# Mutating an antibody Fv against rice sulfhydryl oxidase 1

The target is the ERV/ALR sulfhydryl oxidase domain of sulfhydryl oxidase 1 from Oryza sativa subsp. japonica: SKSETRGFSCGLWVLMHSLTVRIGDGESQSTFTSICDFIHNFFICEECRKHFYEMCSSVSAPFRTARELSLWLWSTHNKVNMRLMKEEKDMGTGDPLFPKVTW

The starting Fv, with its heavy (H:) and light (L:) chains each numbered sequentially, is: VH: QVQLVESGGGVVQPGRSLRLSCAASGFTFRYASMHWVRQAPGKGLEWVAVIRGGDGKTYSVDSVKGRFTISRDNSKNTLFLQMNSLRAEDTAVYYCAKLSISVFGGLSMAVWGQGTTVTVSS VL: QSVLTQPPSVSAAPGQKVTISCSGSSSNIGRYDVSWYQQLPGTAPKLLIYDNNQRPSGIPDRFSGSKSGTSTTLGITGLQTGDEADYYCGTLEGENFVWVFGGGTKLTVL

All structures and binding effects described here are predicted by computation, and none has been measured.

## Trial 1: H:G105Y

A change is made to the binder's CDR-H3: H:G105Y. The predicted outcome for binding is a steep decline. The backbone of H:Gly105 hydrogen-bonds to target His51, whereas the tyrosine variant cannot be placed reliably. Such a close backbone approach probably leaves no room for a ring. The starting design remains the incumbent.

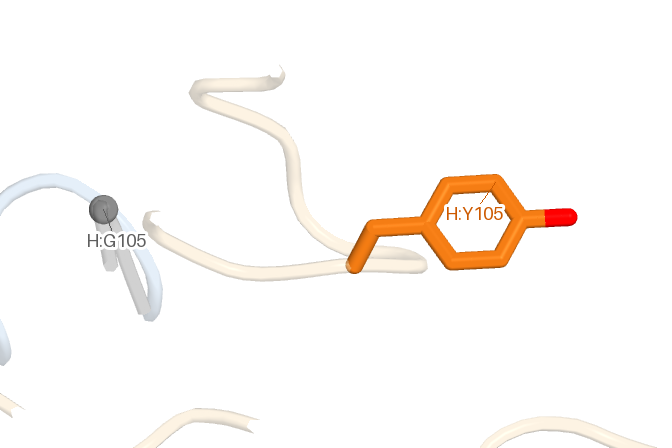
H:G105Y, with the old binder overlaid on the new pose, shows the old residue in gray and the new in orange, with no target residue (blue in close-ups) near enough to draw. Each close-up shows one of several predicted models, with close polar atoms joined by dashes; only those that persist from model to model count as bonds in the text.

## Trial 2: H:V103L

Let's talk about H:V103L. It makes little difference to predicted binding. Leucine rests against target Lys79 just as valine does, so the extra carbon seems to add little to CDR-H3. Elsewhere, L:Arg31 loses its salt bridge to target Glu47 without evident cost. The incumbent stays.

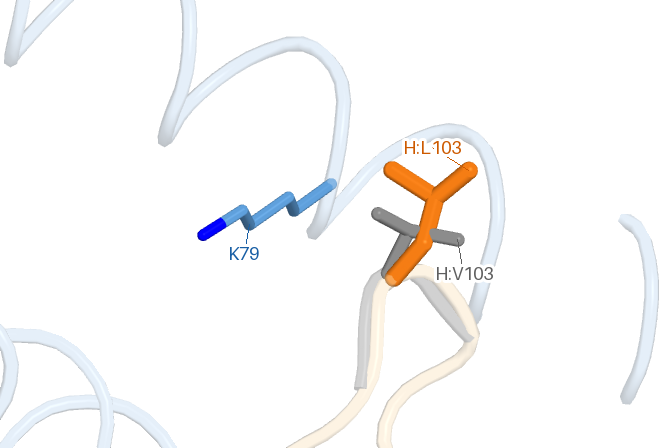
H:V103L is shown beside target Lys79.

## Trial 3: H:I101V

Variant H:I101V, modelled against the target, shows a slight gain in affinity. In CDR-H3, isoleucine touches target His51, Glu54 and Met55, and the shorter valine keeps Glu54 and Met55. H:Arg52 settles against target Lys50, while H:Val103 eases away from target Lys79. These shifts do not clearly explain the gain. The variant becomes the incumbent.

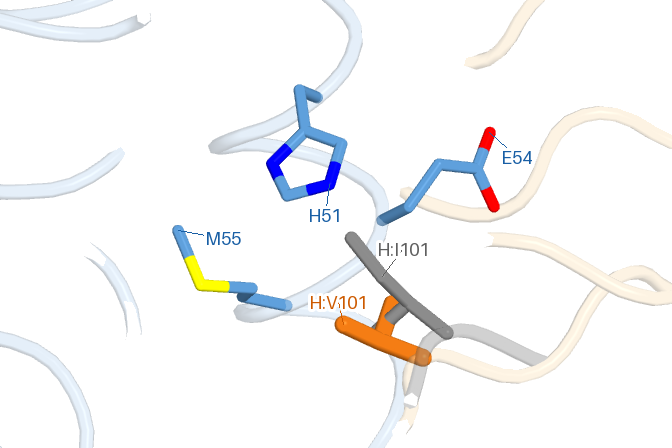
H:I101V is shown with target His51, Glu54 and Met55.

## Trial 4: H:K98S

With H:K98S applied, binding is predicted to be greatly reduced. H:Lys98, at the base of CDR-H3, hydrogen-bonds to target Ser57, and the variant has no dependable binding geometry. Serine is probably too short to make that bond, and lysine may also support the loop's shape. Lysine is retained.

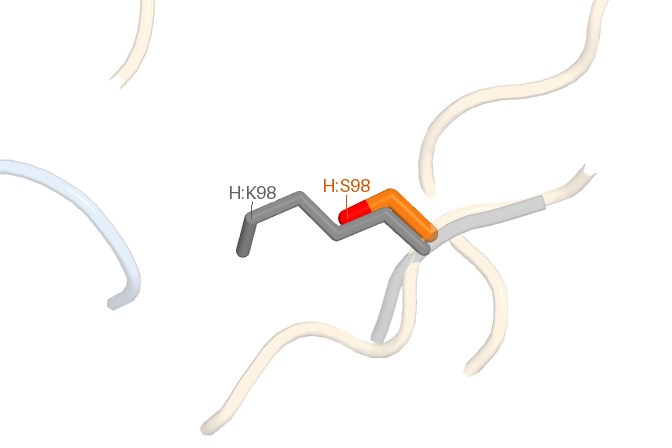
H:K98S is shown with the old binder overlaid on the new pose and no target residue within drawing range.

## Trial 5: H:R52K, H:S100E and L:E95P

Should H:R52K, H:S100E and L:E95P be made, recognition of the target is expected to deteriorate. In CDR-H2, H:Arg52 forms a salt bridge with target Glu46, but lysine pairs with Glu54 instead. H:Glu100 hydrogen-bonds to target Ser60, where serine had no lasting partner. In CDR-L3, L:Pro95 trades a backbone hydrogen bond to target Lys50 for contact with Glu47.

The Fv also sits differently on the target, and this trial alone cannot single out a cause. The incumbent stands.

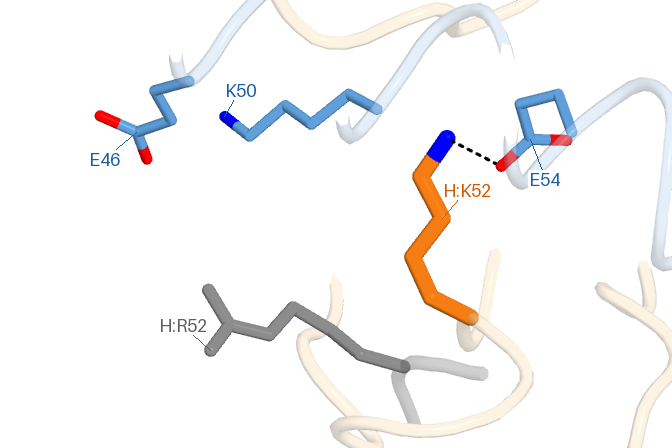
H:R52K is shown with target Glu46, Lys50 and Glu54.

## Trial 6: H:Y31F and H:V103L

Two changes are made to the binder: H:Y31F and H:V103L. The computed outcome for binding is essentially no change. In CDR-H1, H:Tyr31 nestles among target Phe32, Cys36, Tyr53, Cys56 and Ser57 and hydrogen-bonds to Asp37. Phenylalanine loses that bond but keeps the other neighbours and adds Thr33, suggesting that the ring matters more than the hydroxyl.

H:Leu103 sits closer to target Lys79 and Met82, while H:Thr28 loses its backbone pairing with target Ser57 and Val59. Gains and losses may cancel, and neither mutation is kept.

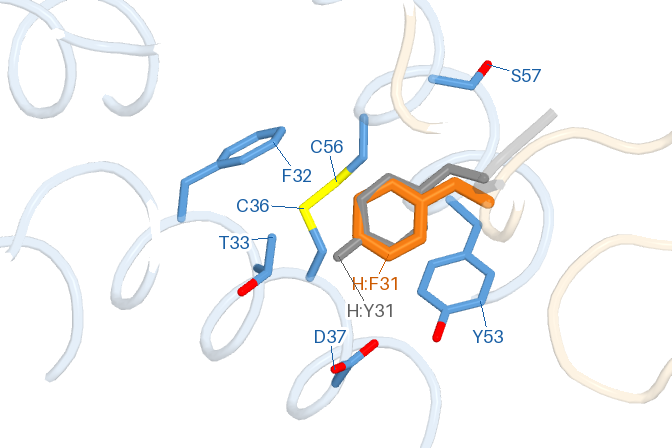
H:Y31F is shown among target Phe32, Thr33, Cys36, Asp37, Tyr53, Cys56 and Ser57.

## Trial 7: H:G54Y, H:F104Y and L:F97L

Consider H:G54Y, H:F104Y and L:F97L. Together they hurt predicted binding. H:Gly54 only grazes target Tyr53, whereas tyrosine lies against His40, Glu46, Lys50 and Tyr53, with hydrogen bonds to His40 and Glu46. H:Tyr104 keeps target Met82 and adds Lys86.

However, L:Leu97 holds target Lys50 without reaching Glu54 as phenylalanine did, and L:Arg31 loses its salt bridge to target Glu47. New contacts need not mean a better design, perhaps because burying polar groups has a cost. The set is dropped.

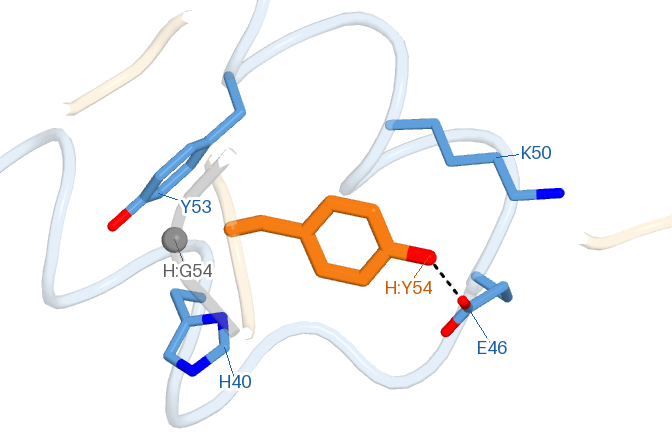
H:G54Y is shown with target His40, Glu46, Lys50 and Tyr53.

## Trial 8: H:D55G, H:L107F and L:R31G

The variant with H:D55G, H:L107F and L:R31G shows a large loss in computed affinity. In the incumbent, H:Asp55 touches target His40, H:Leu107 lies against target His51 and Glu54, and L:Arg31 pairs with target Glu47. The variant yields no trustworthy complex, so crowding by phenylalanine cannot be separated from the removal of the other side chains. The incumbent is unchanged.

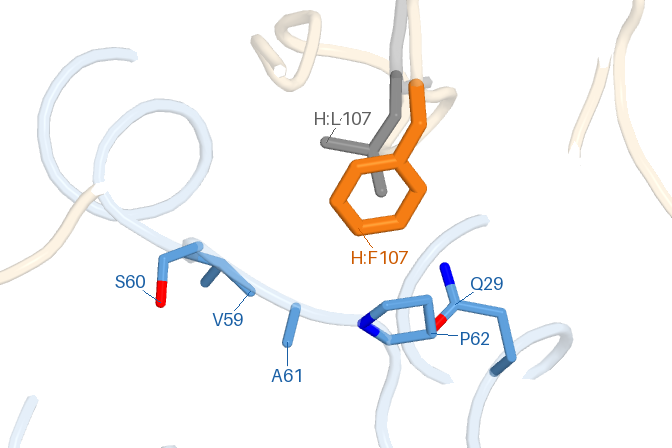
H:L107F is shown with the old binder overlaid on the new pose, near target Gln29, Val59, Ser60, Ala61 and Pro62.

## Trial 9: H:G54A

With H:G54A applied, binding is predicted to be maintained. The added methyl group turns a glancing contact with target Tyr53 into a firmer one. Meanwhile, L:Arg31 nears target Lys2 and L:Asp33 nears target Asp90, and these like charges may offset any benefit. Alanine appears to fit, but glycine stays.

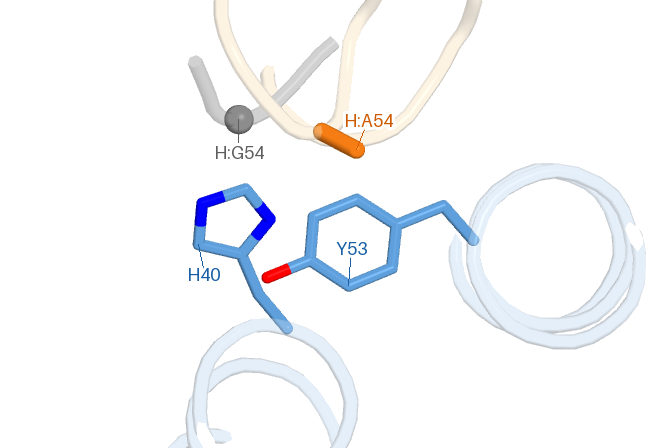
H:G54A is shown with target His40 and Tyr53.

## Trial 10: H:S33N

Should H:S33N be made, recognition is expected to continue much as before. Like serine, asparagine hydrogen-bonds to target Glu54 through both backbone and side chain, which plausibly makes the two interchangeable in CDR-H1. L:Glu95 loses its backbone bond to target Lys50 and nearby charges rearrange, with little net effect. Serine is kept.

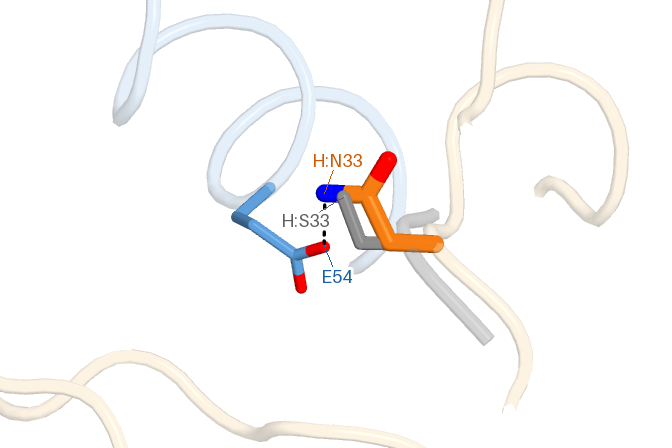
H:S33N is shown beside target Glu54.

## Trial 11: H:R52K and L:E95P

A pair of changes is made: H:R52K and L:E95P. The predicted outcome for binding is an improvement. H:Lys52 gives up arginine's salt bridge to target Glu46 and remains near the positive Lys50. L:Pro95 loses the backbone bond to target Lys50, and L:Phe97 shifts from target Glu54 to Glu47. The contacts offer no clear explanation, although proline may stiffen CDR-L3.

Both mutations enter the incumbent. Trial 5 differs only by H:S100E, which therefore appears harmful alongside this pair.

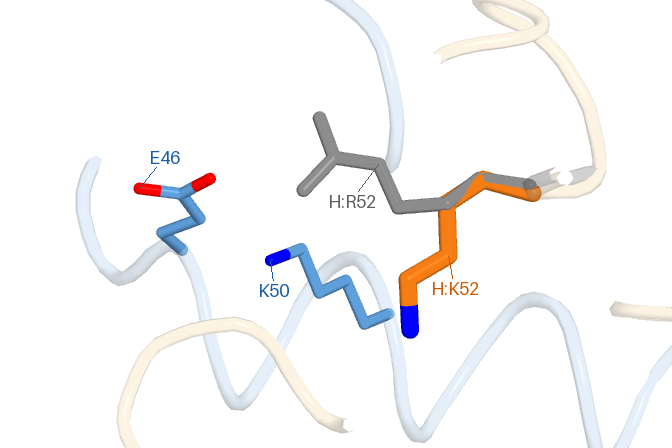
H:R52K is shown with target Glu46 and Lys50.

## Trial 12: H:T28V and H:V101W

Let's turn to H:T28V with H:V101W. The pair badly hurts predicted binding, and no convincing bound arrangement emerges. H:Thr28 pairs backbones with target Ser57 and Val59, and its hydroxyl, which valine lacks, bonds to the Val59 backbone. Tryptophan may overfill the space H:Val101 occupies against target Glu54 and Met55. Either mutation could be responsible, and both are discarded.

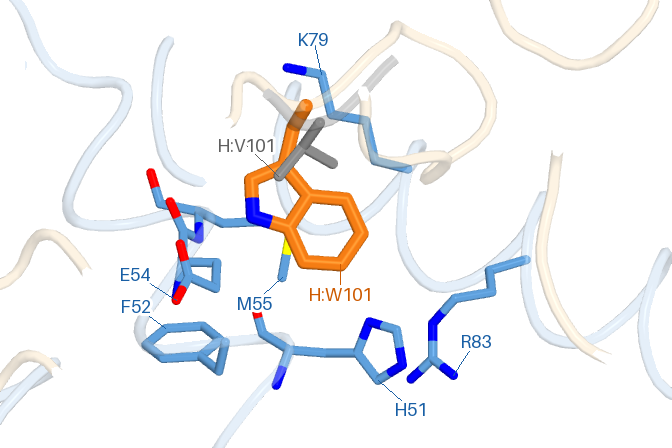
H:V101W is shown with target His51, Phe52, Glu54, Met55, Lys79 and Arg83.

## Trial 13: H:V103D

Variant H:V103D, modelled against the target, gives a small gain in affinity. Valine skims target Lys79 and Met82, and aspartate only brushes Lys79. No salt bridge forms, but a negative charge may suit the nearby lysine even at a distance. H:Asp103 joins the incumbent.

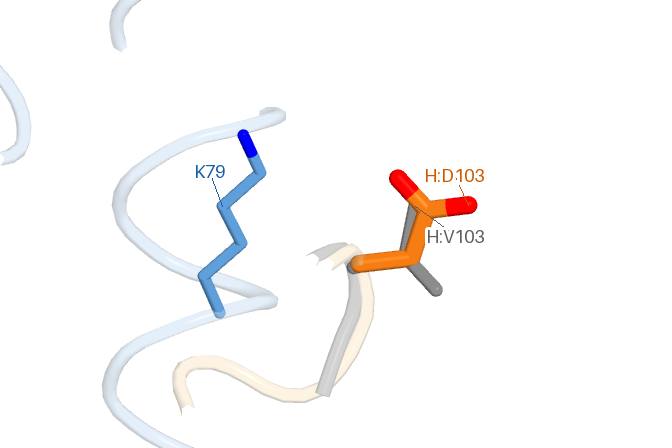
H:V103D is shown beside target Lys79.

## Trial 14: H:D103L and L:Y32S

With H:D103L and L:Y32S applied, predicted binding is sharply reduced. Leucine removes the negative charge near target Lys79 and makes only faint contact with Lys79 and Met82. In CDR-L1, L:Tyr32 leans on target Glu47 and hydrogen-bonds to it, while serine finds no stable contact. Farther off, H:Arg30 loses its salt bridge to target Asp37, and H:Ser33 its backbone bond to target Glu54.

Since H:Leu103 was tolerated earlier, losing the tyrosine is the likelier main cause, though it is not tested alone. The incumbent holds.

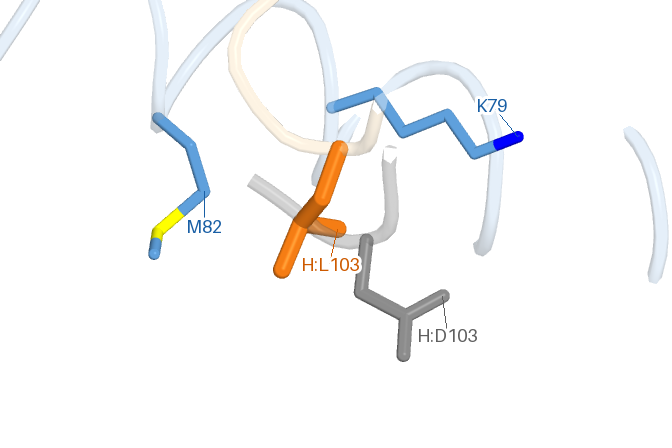
H:D103L is shown with target Lys79 and Met82.

## Trial 15: H:K52E, L:P95N and L:N96L

Should H:K52E, L:P95N and L:N96L be made, recognition is expected to improve. H:Lys52 places a positive charge beside target Lys50, and glutamate replaces that repulsion with a salt bridge. L:Asn96 hardly reaches target Lys50, whereas leucine spreads across Glu47, Lys50 and His51, probably using their nonpolar portions.

L:Asn95 lacks even proline's light touch on target Lys50. L:Phe97 returns from target Glu47 to Glu54, and L:Tyr32 loses its hydrogen bond to Glu47. Charge pairing and added packing are both plausible contributors. All three mutations pass into the incumbent.

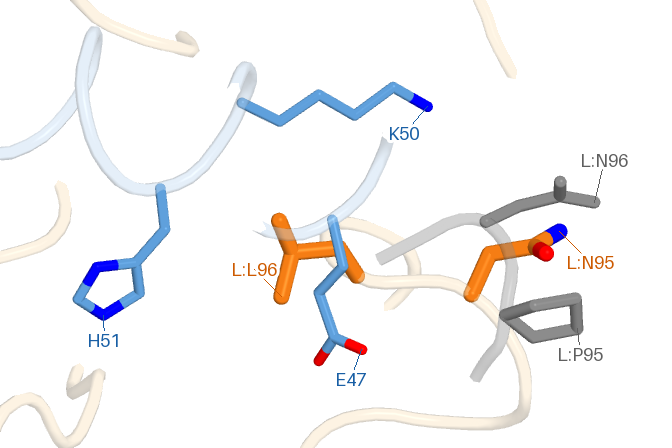
L:N96L and L:P95N are shown with the old binder overlaid on the new pose, near target Glu47, Lys50 and His51.

## Trial 16: H:G53Y and L:L96E

The binder receives H:G53Y and L:L96E. The computed outcome for binding is a decline. H:Tyr53 gains packing and hydrogen bonds with target His40 and Tyr53, which glycine scarcely meets. L:Glu96 makes a backbone bond to target Lys50 but gives up leucine's broad contact. H:Glu52 also sits less snugly on target Lys50 and approaches the negative Glu46. These losses may outweigh what tyrosine adds, and neither mutation is carried forward.

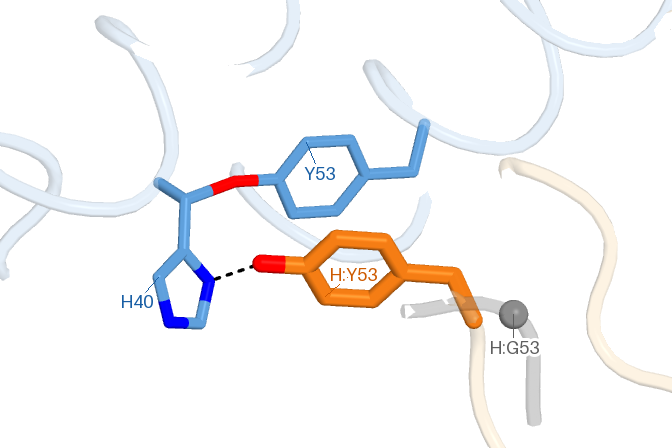
H:G53Y is shown with target His40 and Tyr53.

## Trial 17: H:A32N, H:G53A and H:L99H

Let's look at H:A32N, H:G53A and H:L99H. Together they severely weaken predicted binding. H:Ala32 sits at the fringe of target Glu54 and Ser57, H:Gly53 at that of target His40 and Tyr53, and H:Leu99 presses against target Glu54. The variant's placement is too uncertain to reveal new contacts. Added bulk or polarity may disturb the heavy-chain loops, but no single mutation can be blamed. The incumbent remains.

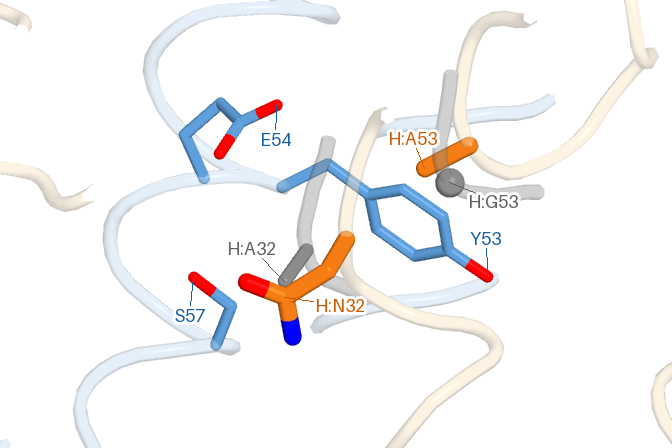
H:G53A and H:A32N are shown with target Tyr53, Glu54 and Ser57.

## The resulting design

The best design is the incumbent from trial 15, which differs from the start by H:R52E, H:I101V, H:V103D, L:E95N and L:N96L. It is predicted to bind far better than the starting Fv, with moderate confidence in the modelled interface.

Its sequence is: VH: QVQLVESGGGVVQPGRSLRLSCAASGFTFRYASMHWVRQAPGKGLEWVAVIEGGDGKTYSVDSVKGRFTISRDNSKNTLFLQMNSLRAEDTAVYYCAKLSVSDFGGLSMAVWGQGTTVTVSS VL: QSVLTQPPSVSAAPGQKVTISCSGSSSNIGRYDVSWYQQLPGTAPKLLIYDNNQRPSGIPDRFSGSKSGTSTTLGITGLQTGDEADYYCGTLEGNLFVWVFGGGTKLTVL

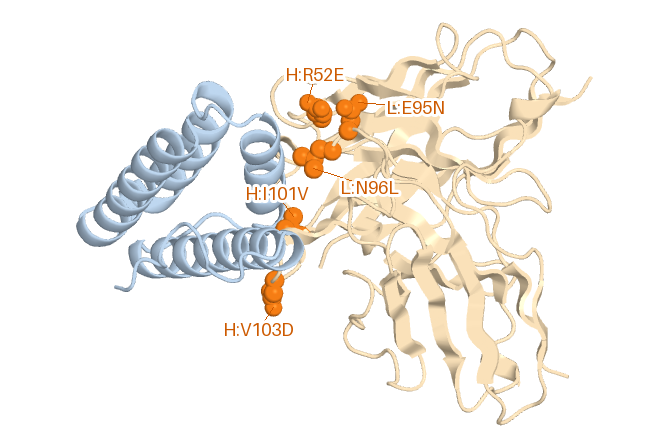
The final complex shows the target in pale blue and the binder in pale orange, with side chains that differ from the start as orange spheres.

## What this target wants from a binder

The predictions favor a binder that grips the target's helical stretch from Glu47 to Ser57. An aromatic ring at H:31 fits beside target Phe32, Cys36, Tyr53 and Cys56. Hydrogen bonds run from H:Thr28 to target Ser57 and Val59, from H:Lys98 to Ser57, from serine or asparagine at H:33 to Glu54, and from the H:Gly105 backbone to His51. Hydrophobic side chains at H:Leu99, H:Val101, H:Leu107, L:Leu96 and L:Phe97 cover the helix, while H:Phe104 meets target Met82.

They also favor complementary charges: H:Arg30 opposite target Asp37, L:Asp33 opposite Lys86 and, modestly, H:Asp103 near Lys79. H:Glu52 opposite target Lys50 fits this pattern, though its benefit is seen only together with L:Asn95 and L:Leu96.

The clearest things to avoid are a bulky residue in place of H:Gly105 and a short one in place of H:Lys98. Glutamate at H:100 is disfavored in the one setting tried. Combined mutations suggest, less firmly, keeping H:101 compact, retaining L:Tyr32 and avoiding tyrosine at H:53 or H:54, however attractive its new contacts look.